Client: The target is an EfeO-type cupredoxin-like domain-containing protein from the Telluria group.

Target sequence: MRLPCPHWLFATLTLLAGIPVWAAQQSASFDVKQQRIANPAPTVRVPQGDTLVLELRSDAPLELHLHGYDLMFSLKPGAPGRLQLQARVLGRFPLAAHGKGQHHAPALLYVEVTPR

Starting minibinder: PAYRFTREELRAAASALRAMRESGELDPDEERFYRLLRRALGGEYDEGLWRELRRYWRRVYAYEDPAYAALA

Here is the predicted structure of the unmutated complex.
């Protein structure tokens, strides 16, 4: 008898199925000047299940909030910032500068996660 | 069977719409949708509310993809 191969080794092989086969990456790049990109604010659309990478450059320091997904990140002048989002939740979500006081700034852009 | 939104979907939509509301950016359909979302998150589960949620989800997120229209 050559090989006592324990069943849990075969179960270990089935645990390799964790990588989504068809997830894609979407990317977009924007320049922020005077706390604006464009008027009206642009919408970046990403299919549900994909990853979005936003590259943003700003002429001034900004602290940004993607509402709904509740992601925060900072921009500094001179180098692009990157926000990475796993687009699991459908909807349209504003990315806005974090304001001082009780008023939120208008959206710089919207991220729209659409059904596939 | 009619689509049932997850709590995560309801919460994320309400959070996004609240931020837009505080900055004065909602249109009338988005305002009504926000009020429906708050009722659903507050625990109302009657069929009329859920029918209106599906209706306004489609109106607010009027995706050009025909598959989204199946949420009616």

Consultant: The structures and binding effects we discuss are all predicted, not measured.

Client: In the binder, Glu8 in helix 1 touches the target's Val89, and Glu30 in helix 2 forms a salt bridge with its Arg92. Is Glu8Met with Glu30Tyr expected to enhance or reduce affinity?

Consultant: It is expected to reduce it greatly, and no reliable pose emerges. Losing two negative charges near target arginines may be costly. The starting design remains the current lead.

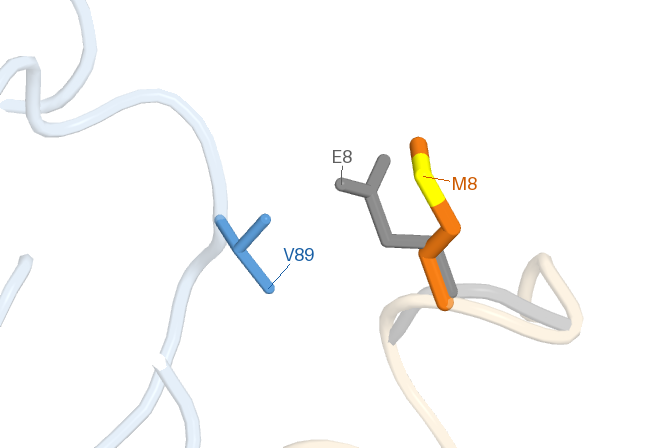
Glu8Met overlaid on the earlier pose beside the target's Val89, with the old side chain gray, the new one orange and target residues blue. In every panel, a dashed line is a polar contact in that particular model; some don't hold up in repeat predictions, and the text doesn't count them.

Client: In helix 4, Tyr63 hydrogen-bonds to the target's backbone at Gly91 and Val113 and touches Glu112, Thr114 and Pro115. Pro66 has no steady contact. How does predicted binding shift, if at all, with Tyr63Phe and Pro66Lys?

Consultant: Predicted binding shifts upward, making this the current lead. Phe63 lies against the target's Leu90, Gly91, Thr114 and Pro115, while Lys66 touches Arg116 and hydrogen-bonds to its backbone. The binder's Ser15 and Glu22 also gain hydrogen bonds. The ring may matter more than its hydroxyl on this largely nonpolar patch, though either mutation could be responsible.

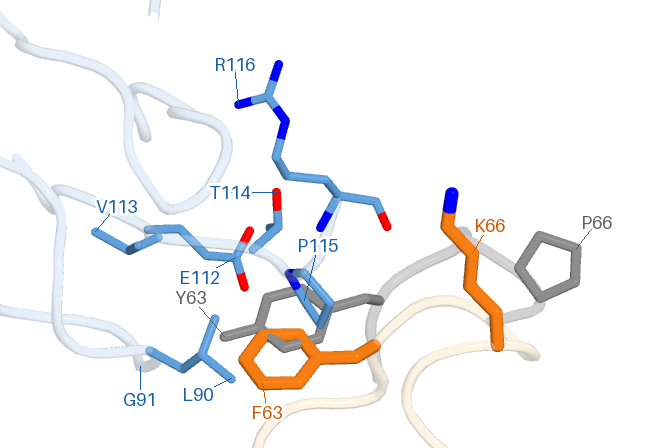
Tyr63Phe and Pro66Lys with the target's Leu90, Gly91 and Glu112 through Arg116.

Client: Glu22 in helix 1 has a backbone hydrogen bond with the target's His104, and Tyr61 in helix 3 rests against its Gly91 and Arg92. Do Glu22Ile and Tyr61Phe improve predicted affinity?

Consultant: No, predicted affinity drops sharply, with no dependable pose. Both mutations remove polar groups that may suit those histidine and arginine neighbors, so we keep neither.

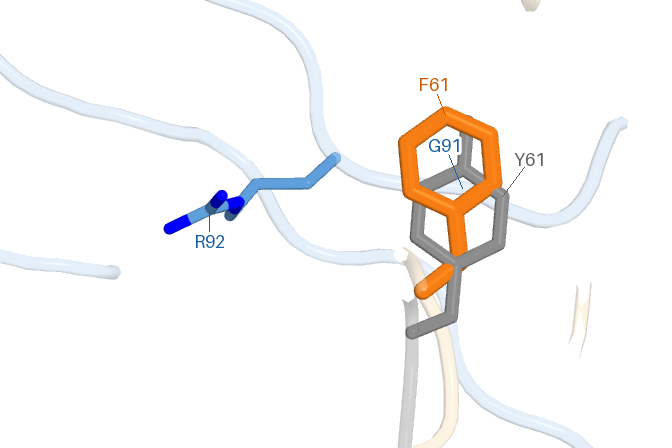
Tyr61Phe overlaid on the earlier pose, by the target's Gly91 and Arg92.

Client: Ser23 touches the target's His104, and Trp57 in helix 3 grazes its Leu90. Is the design with Ser23Leu and Trp57Tyr predicted to bind less well than the current lead?

Consultant: Yes, much weaker binding is predicted. Leu23 still meets the target's His104, and Tyr57 brushes Leu90 and Gly91. Such similar contacts don't explain the loss.

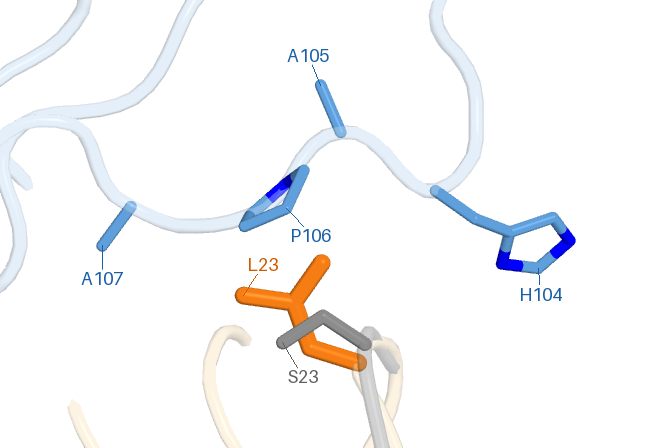
Ser23Leu beside the target's His104 through Ala107.

Client: Ala16 in helix 1 sits against the target's Phe93. What's the likely effect of Ala16Leu together with Ser23Tyr, at the His104 contact?

Consultant: Likely a large loss in predicted binding, and the binder cannot be placed with confidence. Two bulkier side chains may hold the helix away from the target.

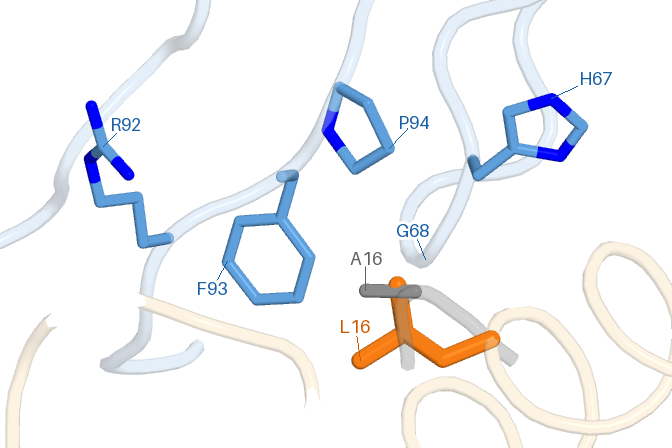
Ala16Leu near the target's His67, Gly68, Phe93 and Pro94.

Client: Glu8 still touches the target's Val89, while Glu64 in helix 4 has no lasting contact. Do you estimate that Glu8Phe with Glu64Arg strengthens, weakens or preserves binding?

Consultant: Weakens it greatly, by this computed estimate, leaving no trustworthy pose. The binder becomes more positive, which may suit an arginine-bearing surface poorly.

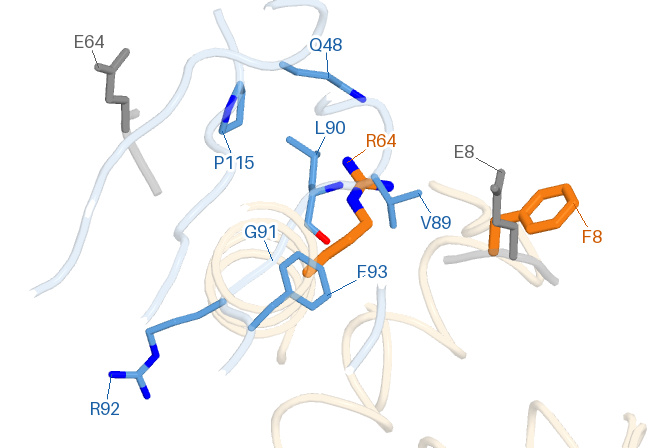
Glu8Phe and Glu64Arg overlaid on the earlier pose, with the target's Gln48, Val89 through Phe93, and Pro115.

Client: Glu25, in a binder loop, touches the target's Pro106 and hydrogen-bonds to its Tyr110. Is Glu25Gln, with Glu8Asp and Ala16Ile at the Val89 and Phe93 contacts, expected to enhance or reduce affinity?

Consultant: It is expected to reduce it severely, with no reliable pose. Branched isoleucine may crowd the target's Phe93, aspartate has less reach, and glutamine accepts hydrogen bonds less strongly than glutamate. Any of these could contribute.

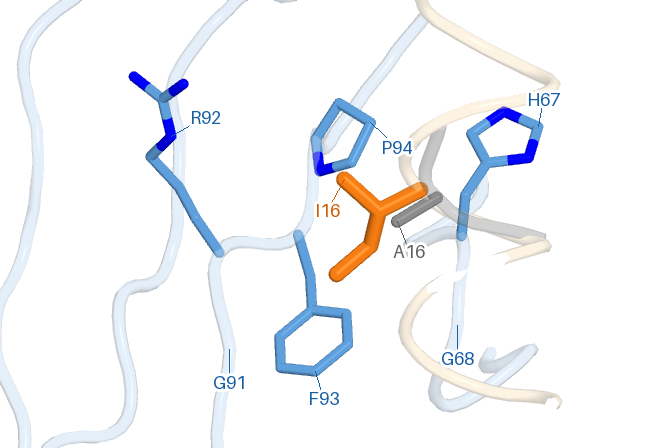
Ala16Ile overlaid on the earlier pose, near the target's His67, Gly68 and Phe93.

Client: Ala16 faces the target's Phe93, and Glu30 has no steady partner in the current lead. How does modelled binding shift with Ala16Ser and Glu30Asp?

Consultant: Predicted binding shifts far downward, and the pose is uncertain. Serine is small but brings a hydroxyl to a nonpolar contact. Both replacements also tend to favor helices less.

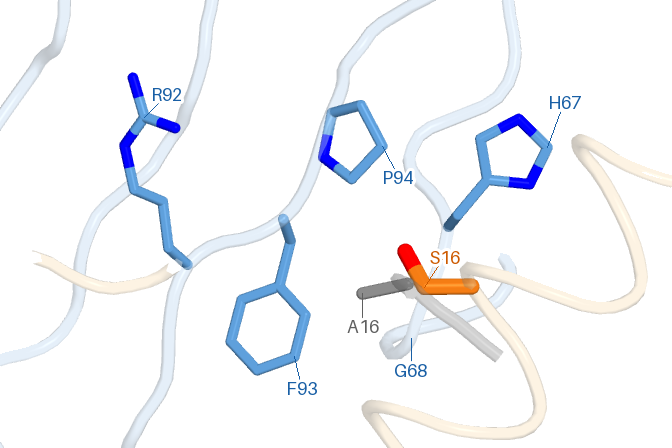
Ala16Ser with the target's His67, Gly68, Phe93 and Pro94.

Client: Neither Tyr3, in the binder's opening loop, nor Ala13 in helix 1 consistently touches the target. Do Tyr3Pro and Ala13Leu improve predicted affinity?

Consultant: Yes, predicted affinity improves, and both enter the current lead. Leu13 reaches the target's Phe93, while the binder's Ala12 loses contact with that ring. Pro3 has no steady contact. Leucine covering an aromatic surface is a plausible reason, although its effect isn't isolated.

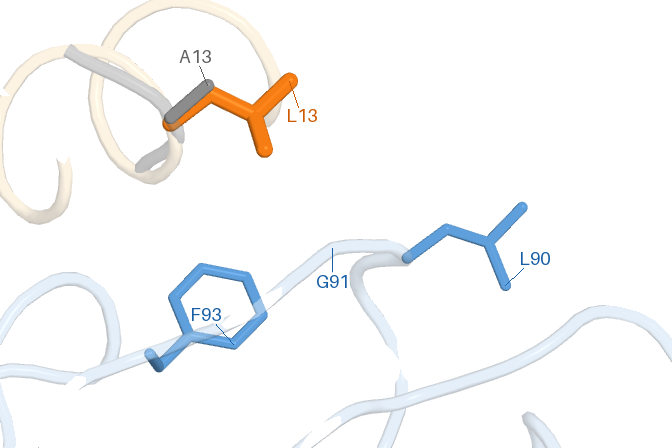
Ala13Leu with the target's Leu90, Gly91 and Phe93.

Client: Ala12 touches the target's Gly68 and Val89, while Leu13 and Ala16 meet its Phe93. Is the design with Ala12Ser, Leu13Lys and Ala16Asn expected to bind less well than the current lead?

Consultant: Yes, far weaker binding is expected, without a credible pose. A nonpolar helix face becomes polar, and burying it probably means shedding water with little in return.

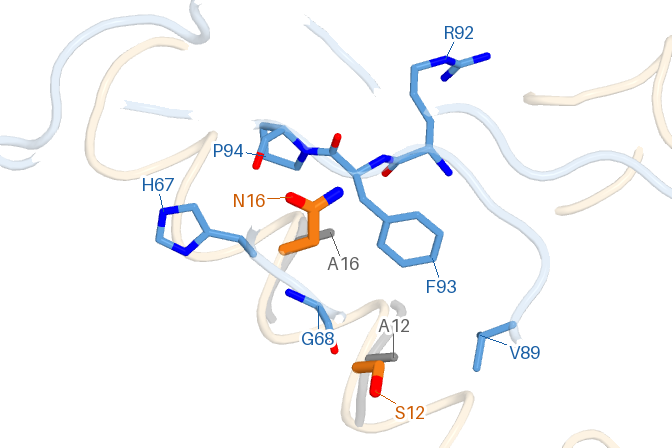
Ala12Ser and Ala16Asn overlaid on the earlier pose, near the target's Gly68, Val89 and Phe93.

Client: Met20 in helix 1 lies against the target's Pro94 and Tyr110, Ala16 meets its Phe93, and Lys66 now lacks a steady contact. What's the likely effect of Ala16Ser, Met20Leu and Lys66Tyr?

Consultant: Likely a large loss in modelled binding. Ser16 still touches the target's Phe93, but the binder's Leu13 no longer does. Leu20 keeps only Pro94, and Tyr66 finds no regular partner. Leucine may lack the reach that lets methionine meet the target's Tyr110.

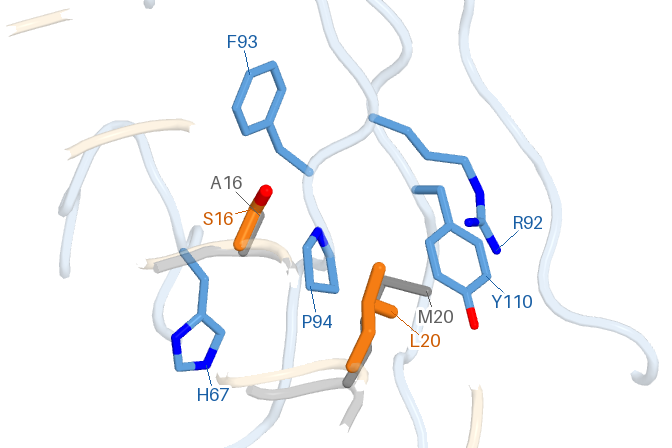
Ala16Ser and Met20Leu with the target's Phe93, Pro94 and Tyr110.

Client: Trp57 rests on the target's Leu90, while Arg18 in helix 1 and Gly48 in helix 3 make no steady contact. Do you estimate that Arg18Glu, Gly48Arg and Trp57Phe strengthen, weaken or preserve binding?

Consultant: They strengthen it, by this computed estimate, and all three join the current lead. Phe57 keeps the contact with the target's Leu90, while Glu18 and Arg48 stay unengaged, so the contacts don't explain the gain. Phenylalanine may fit more neatly, or replacing glycine may steady helix 3.

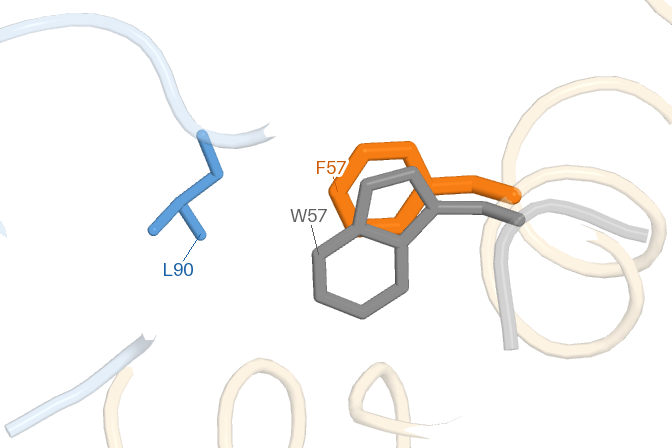
Trp57Phe beside the target's Leu90.

Client: Ser15 in helix 1 skims the target's His67, Gly68 and Asp70, and Phe63 lies against its Leu90, Glu112 and Pro115. Are Ser15Tyr and Phe63Val expected to enhance or reduce affinity?

Consultant: They are expected to reduce it greatly, with no dependable pose. Tyrosine may crowd the helix contact, while valine is probably too short to replace the ring.

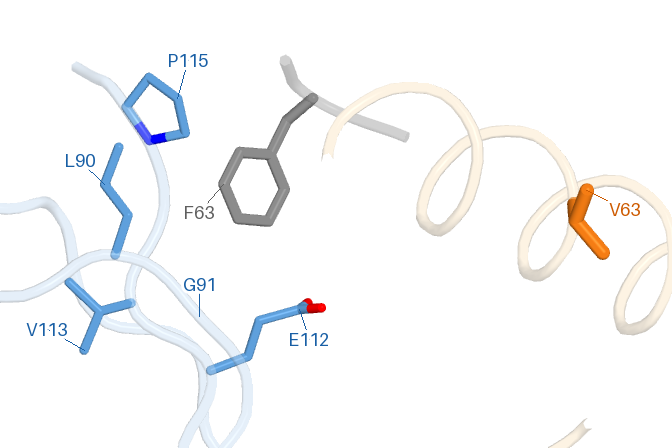
Phe63Val overlaid on the earlier pose, with the target's Leu90, Glu112 and Pro115.

Client: Ser15 lies near the target's Asp70, Glu22 grazes its His104, and Phe57 meets its Leu90. How does computed binding shift with Ser15Asp, Glu22Asp and Phe57Glu?

Consultant: Predicted binding falls steeply, and no convincing pose remains. Asp15 could repel the target's Asp70, and Glu57 puts a charge where a ring covered a nonpolar side chain.

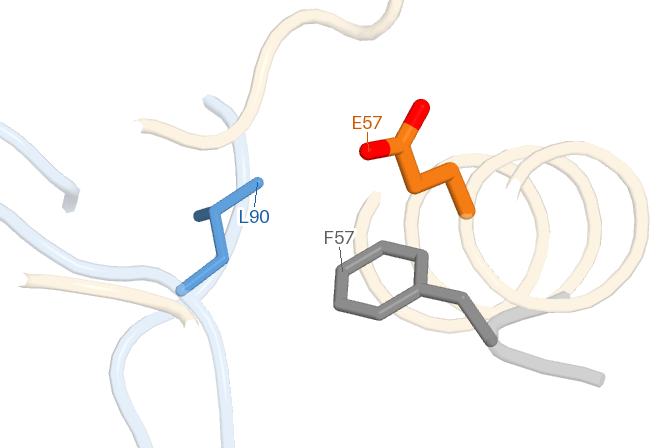
Phe57Glu overlaid on the earlier pose, beside the target's Leu90.

Client: Met20 touches the target's Tyr110, Glu22 brushes its His104, and Phe63 covers its Leu90, Glu112 and Pro115. Do Met20Leu, Glu22Val and Phe63Leu improve predicted affinity?

Consultant: No, predicted affinity drops heavily. Leu63 has no steady contact, Leu20 meets the target's Pro94 instead, and Val22 has a backbone hydrogen bond with His104. The binder's Ser15 gains a hydrogen bond to the target's Asp70, and Tyr61 trades the target's Arg92 for Pro115. These additions apparently cannot offset the lost contacts.

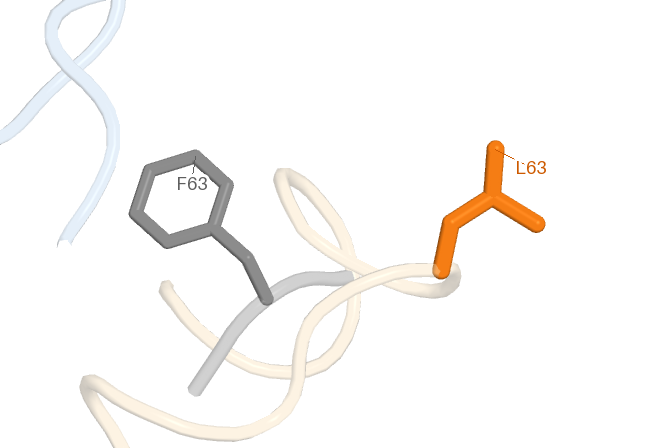
Phe63Leu, with the earlier binder overlaid on the new pose.

Client: In the current lead, Glu8 forms a salt bridge with the target's Arg88. Is weaker binding predicted for Glu8Asp together with Phe63Leu, at the Leu90, Glu112 and Pro115 patch?

Consultant: Yes, much weaker binding is predicted. The pose moves, neither new residue holds a contact, and the binder's Tyr61 again leaves the target's Arg92. Keeping charge or hydrophobicity seems insufficient here without the original length and shape.

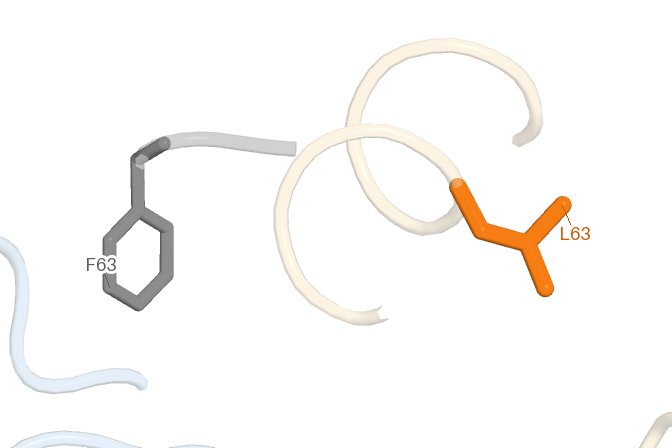
Phe63Leu in this design, with the earlier binder superimposed on the new pose.

Client: Ala16 sits against the target's Phe93, and Glu22 lightly touches its His104. What's the likely effect of Ala16Leu with Glu22Tyr?

Consultant: Likely a large loss in predicted binding, with no reliable pose. Crowding is plausible again, though neither mutation is tested alone.

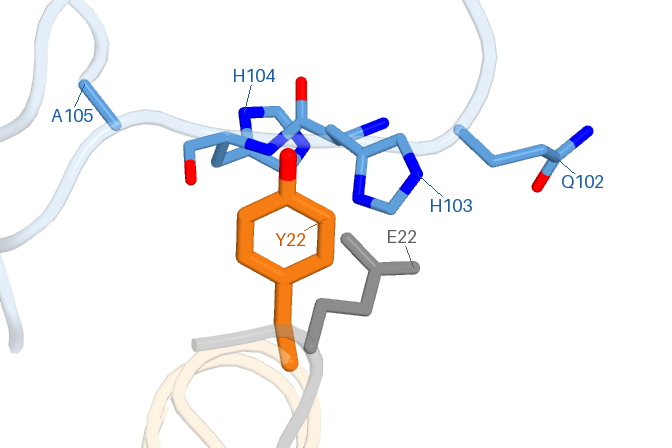
Glu22Tyr overlaid on the earlier pose, near the target's Gln102 through Ala105.

Client: Which design is best overall?

Consultant: The one carrying Tyr3Pro, Ala13Leu, Arg18Glu, Gly48Arg, Trp57Phe, Tyr63Phe and Pro66Lys. It is predicted to bind far better than the starting design, and its modelled interface is confident.

Final sequence: PAPRFTREELRALASALEAMRESGELDPDEERFYRLLRRALGGEYDERLWRELRRYFRRVYAFEDKAYAALA

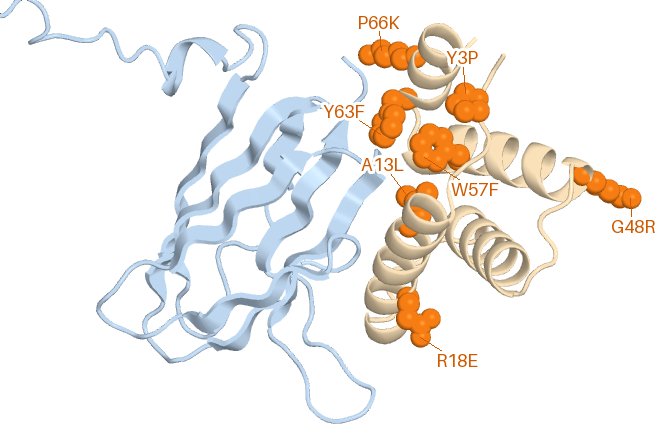
The final complex, with the target pale blue, the binder pale orange and side chains that differ from the start as orange spheres.

Client: What does this target want from a binder?

Consultant: Since the mutations always come in groups, preferences at single positions are inferences. The predictions favor a close-fitting, nonpolar face on helix 1: Leu13 and Ala16 against the target's Phe93, Ala12 against Gly68, Ala19 against His67, and flexible Met20 reaching Tyr110. Every design replacing Ala16, whether with a larger or a polar residue, fares far worse.

They also favor aromatic rings further along the binder: Phe57 on the target's Leu90, Tyr61 on Gly91 and Arg92, and Phe63 across Leu90, Glu112 and Pro115. Two binder glutamates supply polar links, Glu8 to the target's Arg88 and Glu25 to its Tyr110.

The predictions argue against shortening or neutralizing Glu8, replacing Glu22, adding bulk at binder positions 15 or 23, making the nonpolar contacts polar, or exchanging the ring at 63 for an aliphatic side chain.